# A minibinder against the carboxysome shell protein CcmK4

Our target is CcmK4, a shell protein of the bacterial carboxysome. The site is a helical surface and the strands beside it, and our 79-residue binder meets it mainly through its third and fourth helices.

Target sequence: MSQQAIGSLETKGFPPILAAADAMVKAGRITIVSYMRAGSARFAVNIRGDVSEVKTAMDAGIEAAKNTPGGTLETWVIIPRPHENVEAVFPIGFGPEVEQYRLSAEGTGSGRR

Starting binder: MSLKEILEELEEIERGEVVDESKLLRVLTALVESEEFRDDDERIVVEMARDIVKEDLDGDDHLRFVVDLLKKIVKRKIQ

This is the structural model for those sequences.
């Protein structure tokens, strides 16, 4: 499936970001292309899919983040038709290879592949 | 380890007065490695949870939130 739209959602506190991610994968046919810790208590998740699926998933994620105690919804964006320059501004690719920006699963080597 | 066994482990962790972080991490690793989740979008959510537990959790409330979320995910897979 072609990556046509991008959604991004950021929270303070991890409970809202986990709730949002779970809600998004249930609500729409999207792919989580990256997740990252933007600061000591700030978290982000990035998704791709068809524009209608991304909008549906983002709506569900926003609602879940708002309704989940332990943090706050900080910001979100939907880019229906990202230009090539938008992809260049995000972490290198929206796949799992942007490890310097995501929470490490295994720790060592995240800054060095 | 089967999904039913994982669910029982999560329920046992939940019943404790304090969440056993080491046991929770072992359960998260078992879930990430489970064949039931191998190519599933829900696997990424479990990986996010494991990363967070490894790096940031000090509070029992946060660990209980993770346990609750994992139970929901596992129950959906068991059906």
């Amino acid at each position: 499936m072609s990556q046509q739209a991008i959604g991004s959602l950021e929270t303070k506190g991890f409970p809202p970001i986990l709730a949002a991610a779970d809600a998004m994968v249930k609500a729409g046919r999207i792919t989580i292309v990256s997740y990252m810790r933007a600061g000591s208590a700030r978290f982000a998740v990035n998704i791709r899919g068809d524009v209608s699926e991304v909008k549906t998933a983002m709506d569900a994620g926003i609602e879940a983040a708002k309704n989940t105690p332990g943090g706050t919804l900080e910001t979100w964006v939907i880019i229906p038709r990202p230009h090539e320059n938008v992809e260049a501004v995000f972490p290198i690719g929206f796949g799992p290879e942007v490890e310097q920006y995501r929470l490490s699963a295994e720790g060592t080597g995240s800054g060095r592949r | 380890m089967s999904l039913k066994e994982i669910l029982e482990e999560l329920e046992e962790i939940e019943r404790g007065e304090v969440v056993d972080e080491s046991k929770l991490l072992r359960v998260l690793t078992a879930l990430v490695e489970s064949e039931e989740f191998r190519d599933d979008d829900e696997r990424i959510v479990v990986e996010m949870a494991r990363d967070i537990v490894k790096e940031d959790l000090d509070g029992d409330d946060h660990l209980r939130f993770v346990v609750d979320l994992l139970k929901k995910i596992v129950k959906r897979k068991i059906q």

Every structure and outcome here is a model's prediction, and none comes from an experiment. We compare each mutant with the reference, the best design up to that point. Replacements are always in the binder.

## Helix 3 and its neighbours

We begin with V45N+E55S+L57F+V66Y. Binder V45 rests against target A21, D22 and V25, E55 grazes target R37, and L57 and V66 touch target F14. The predicted effect is strongly negative. The model cannot place this mutant reliably, so we have no new contacts to read. A polar asparagine may suit its largely nonpolar site poorly, or the new rings may crowd F14.

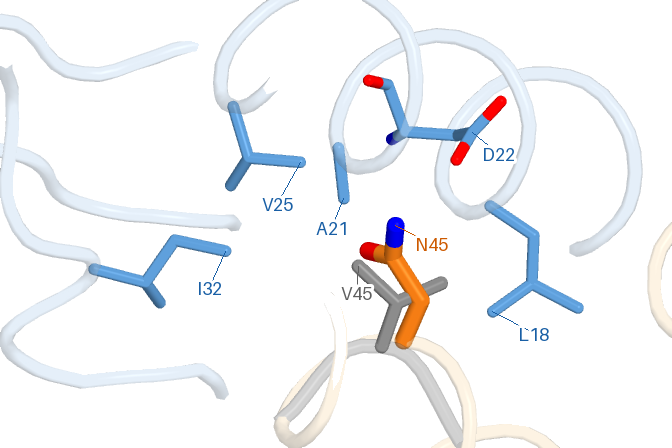
V45N, laid onto the earlier design's pose near target A21, D22 and V25, with the old side chain gray, the new one orange and target residues blue. In every panel, a dashed line is a polar contact in that particular model; the description keeps to bonds found in a majority of the models.

Now take I44V+I52V+D56E+K72R. Binder I44 touches target I32 and Y35, I52 touches target F14 and L18, and D56 and K72 have no steady partner. The set is predicted to be tolerated, without gain. V44 keeps both neighbours, V52 loses L18, and E56 forms a salt bridge with target R37. Perhaps the loss and gain cancel.

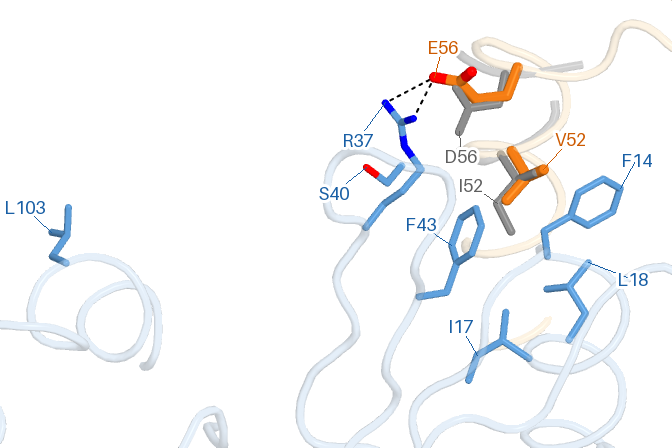
I52V and D56E beside target F14, L18 and R37.

What about I44L alone, at that contact with target I32 and Y35? It underperforms in silico. Leucine keeps I32 but loses Y35. Isoleucine and valine both branch at the beta carbon and both reach the tyrosine, so shape seems to matter more than size.

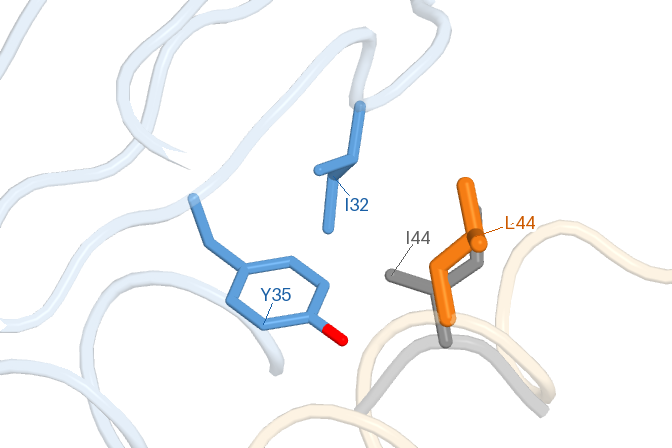
I44L next to target I32 and Y35.

In D41N+D56E, the old D41 lies against target V25, while D56 has no regular contact. This pair is predicted to be helpful and becomes the reference. N41 keeps V25 and hydrogen-bonds to the backbone of target I30 and I32, and E56 again pairs with R37. An amide can donate hydrogen bonds where a carboxylate cannot, which plausibly helps, though neither replacement is tested alone.

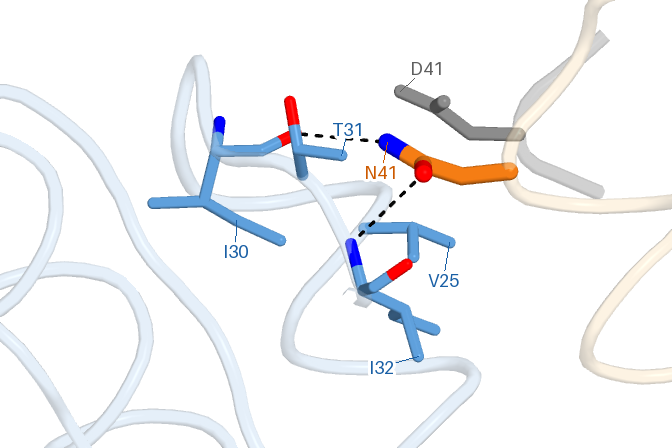
D41N with target V25, I30, T31 and I32.

## Around target F14 and P15

F65W enlarges a binder ring that sits against target P15, L18 and T68. It is predicted to be harmful. Tryptophan keeps those neighbours and adds target A19, while binder H62 now reaches P15. The contacts do not explain the decline, but notice that touching more need not mean fitting better.

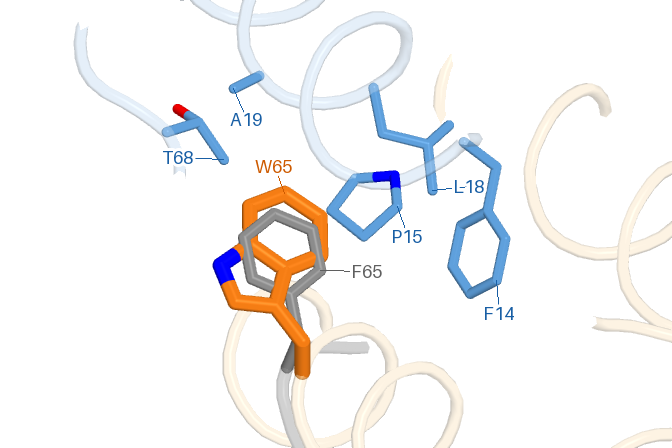
F65W among target P15, L18, A19 and T68.

Next comes E12R+D40T+H62Q+V66I. Binder E12 and D40 have no steady target contact, and H62 and V66 both touch target F14. The mutant outperforms the reference in silico, and we carry all four replacements forward. Q62 and I66 still meet F14, and R12 and T40 remain unpaired. A better fit around F14 or the loss of negative charge could contribute, but the contacts do not settle it.

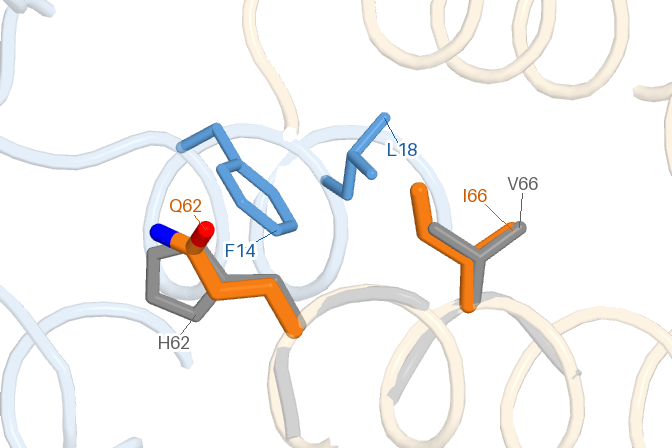
V66I and H62Q near target F14 and L18, with the old binder laid onto the new pose.

Consider E42Q+I52V+E56M+L57I. In the reference, E42 touches target V25, I52 touches target F14, L18 and F43, E56 pairs with target R37, and L57 meets F14. The combination is predicted to be very damaging. Q42 gains a hydrogen bond to target D22, but V52 keeps only F14, M56 merely brushes R37, and I57 loses its contact. Since I52V was tolerated earlier in other company, the accumulated losses are a likelier cause than valine alone.

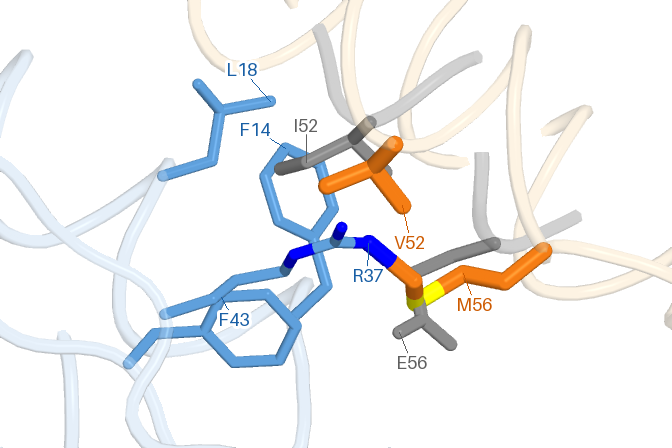
I52V and E56M with target F14, L18, R37 and F43.

## The rim of the interface

K72R, now by itself, changes a helix 4 lysine with no lasting target contact. It is predicted to be harmless, and the reference stays. Arginine keeps the charge and finds no partner either, which probably explains the tie.

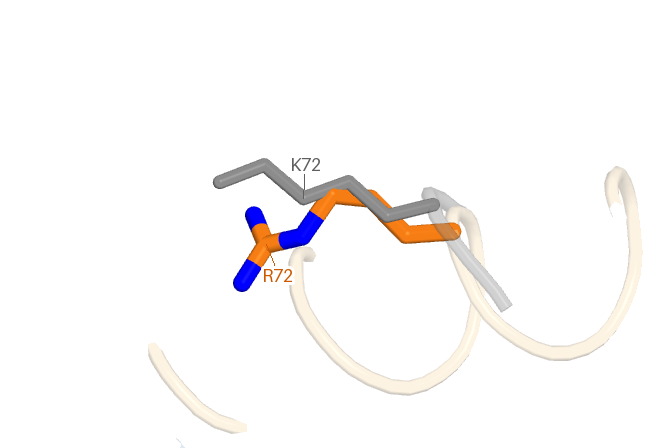
K72R, with no target residue close enough to draw.

With E42D+R43F+K54L+Q62I, we replace E42, beside target V25, and Q62, beside target F14, along with R43 and K54, which have no steady contact. The mutant underperforms badly in silico. D42 sits close to the like charge of target D22, and F43 and L54 on the binder find no partner. I62 adds target P15, but binder A49, I52 and I66 lose target L18, F43 and F14, respectively, even as I66 picks up L18. Repulsion and shifted packing may both be at work.

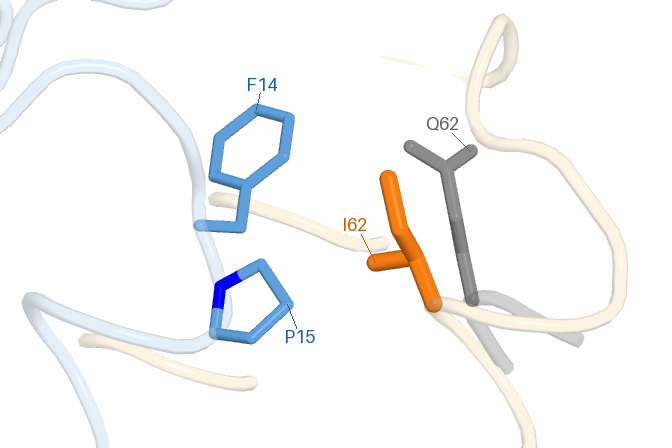
Q62I beside target F14 and P15.

M1P alters the binder's first residue, which has no steady hold on the target. The predicted effect is neutral, so we leave it behind. Proline makes no contact either, as we might expect at a free chain end.

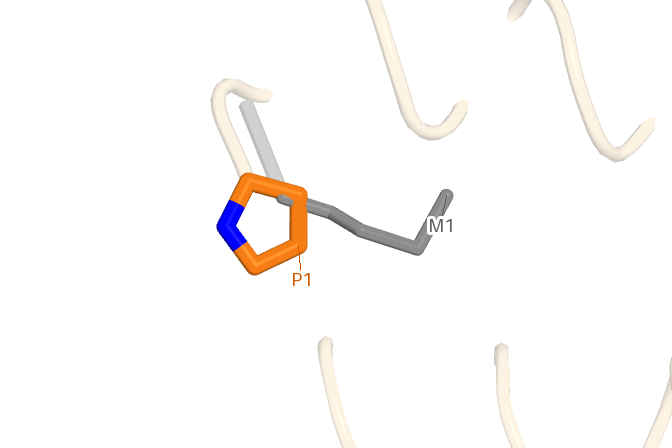
M1P, with no target residue within drawing range.

## Around target D22, V25 and K26

In V45A+E47R, the binder's V45 starts against target A21, D22 and V25, and its E47 forms a salt bridge with target R102. The pair is predicted to be severely harmful. No trustworthy binding arrangement emerges. Alanine could leave a hollow, and arginine could repel R102, but we cannot separate the two.

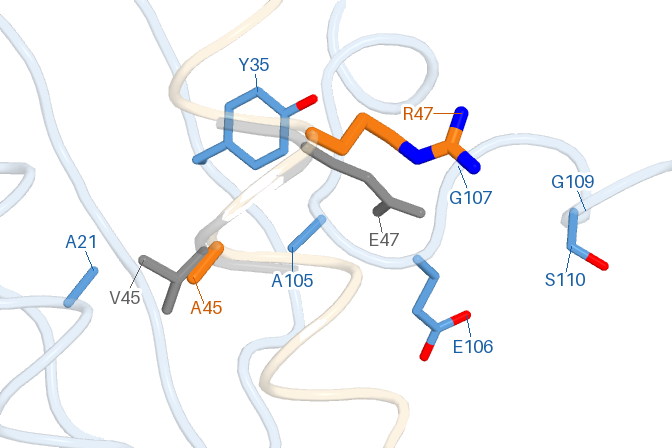
V45A and E47R, with target residues including A21, Y35 and E106.

R76I replaces a binder arginine that forms a salt bridge with target D22 and lies along target K26, despite their like charges. Here the predicted effect is negative. Isoleucine only skims K26, and although binder I66 gains target L18, the salt bridge is gone. That loss is the likely cost.

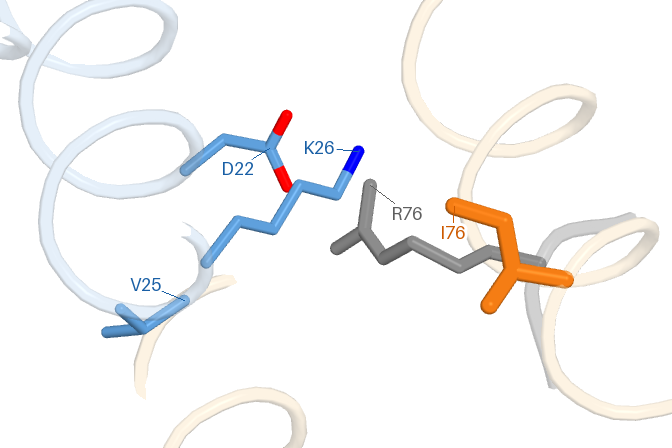
R76I near target D22, V25 and K26.

V45I adds one carbon to the side chain facing target A21, D22 and V25. It is predicted to be advantageous and gives us a new reference. Isoleucine keeps those contacts and reaches target I32. Nearby, binder N41 settles against target T31 and I32, and binder M48 trades target A21 for target V45, while A49 eases off target L18. Fuller nonpolar packing probably explains the gain, consistent with the setbacks in mutants carrying asparagine or alanine here.

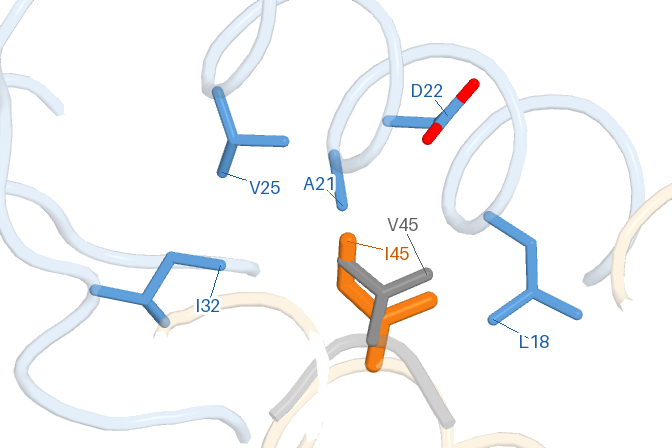
I45 replacing V45 among target A21, D22, V25 and I32.

D39G changes a binder loop residue with no regular target partner. In silico it runs level with the reference and is not kept. Glycine is also out of contact, so the interface seems indifferent to this swap.

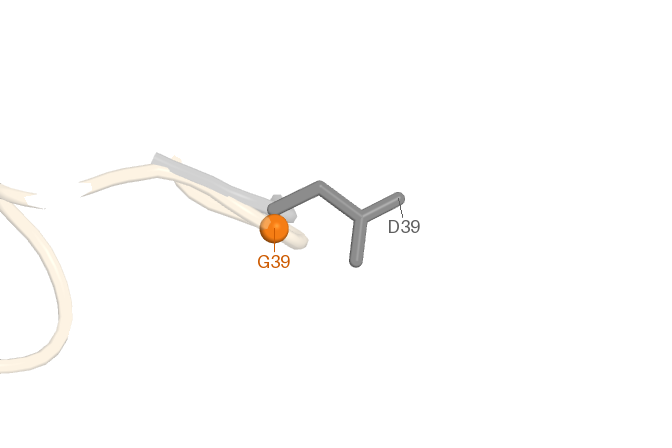
D39G, with no target residue near enough to show.

R76K keeps the positive charge at the position that pairs with target D22 and touches target K26. It is predicted to be highly damaging. Lysine makes no salt bridge and scarcely meets K26. Charge alone seems insufficient, and arginine's longer reach and broad guanidinium group may be needed. The contacts do not tell us why lysine costs more than isoleucine did.

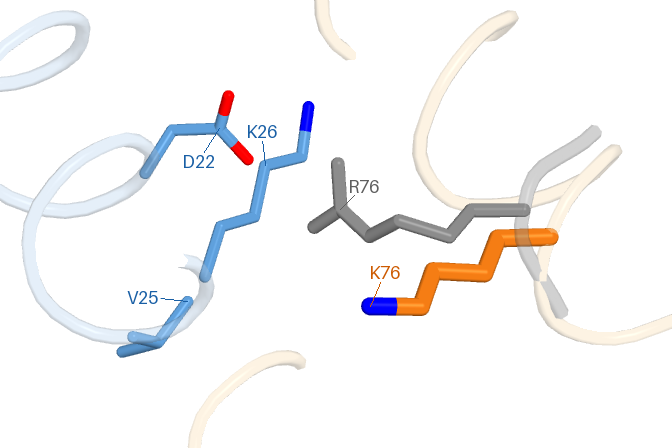
R76K with target D22, V25 and K26.

Now look at A49F+F65I+I73S+R76Q. Binder A49 and I73 lightly touch target L18 and D22, respectively. F65 covers target P15, L18 and T68, and R76 pairs with D22. The predicted effect is large and negative. F49 reaches target F14 and L18, but I65 gives up L18 and T68 for target P69, S73 loses contact, and Q76 hydrogen-bonds to target K26 without holding D22. Binder I52 also loses L18, and E55 its salt bridge with target R37. These scattered losses probably outweigh the gains.

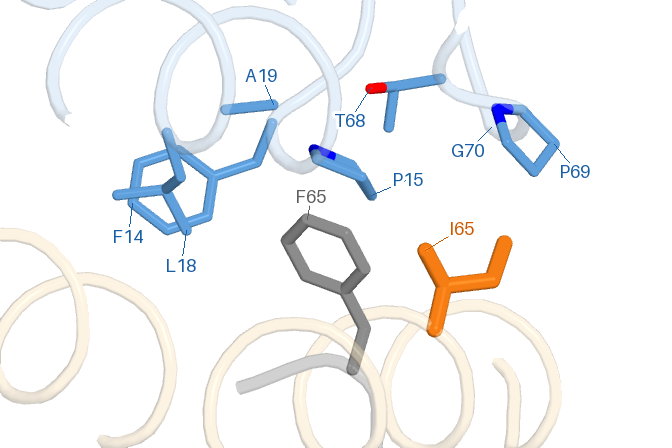
F65I near target P15, L18, T68 and P69.

## What this target wants

The best design is E12R+D40T+D41N+V45I+D56E+H62Q+V66I. It far outperforms the start in silico, with a confidently modelled interface.

Final binder: MSLKEILEELERIERGEVVDESKLLRVLTALVESEEFRDTNERIIVEMARDIVKEELDGDDQLRFIVDLLKKIVKRKIQ

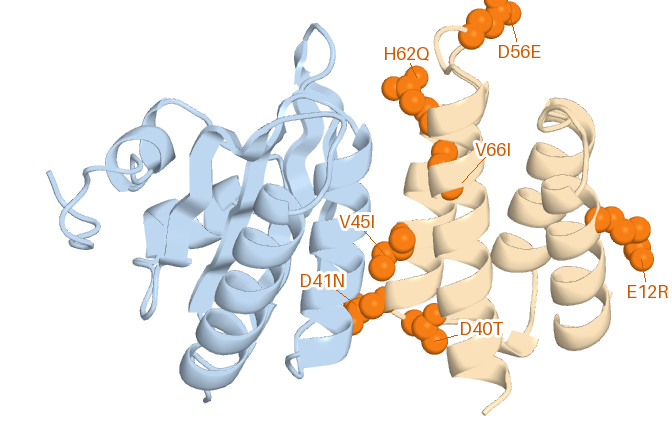
The final complex, with the target pale blue, the binder pale orange and side chains that differ from the start as orange spheres.

The predictions favor a closely fitted nonpolar centre. On the binder, that means isoleucine at 45 against target A21, V25 and I32, and a beta-branched residue at 44 against target I32 and Y35. Phenylalanine suits 65, while binder M48, I52, I66 and L69, with Q62 alongside, cover the patch around target F14 and L18.

Around this centre, they favor specific polar partners: asparagine at 41 for the backbone of target I30 and I32, and arginine at 76 for target D22. Binder D51 hydrogen-bonds to target Y35, and an acidic loop residue, E55 in the final model, pairs with target R37.

They argue against leucine at 44, tryptophan at 65 and giving up arginine at 76, even for lysine. Less certainly, because other replacements came with them, they disfavor small or polar residues at 45 and aspartate at 42. The swaps tried at positions 1, 39 and 72 make little predicted difference.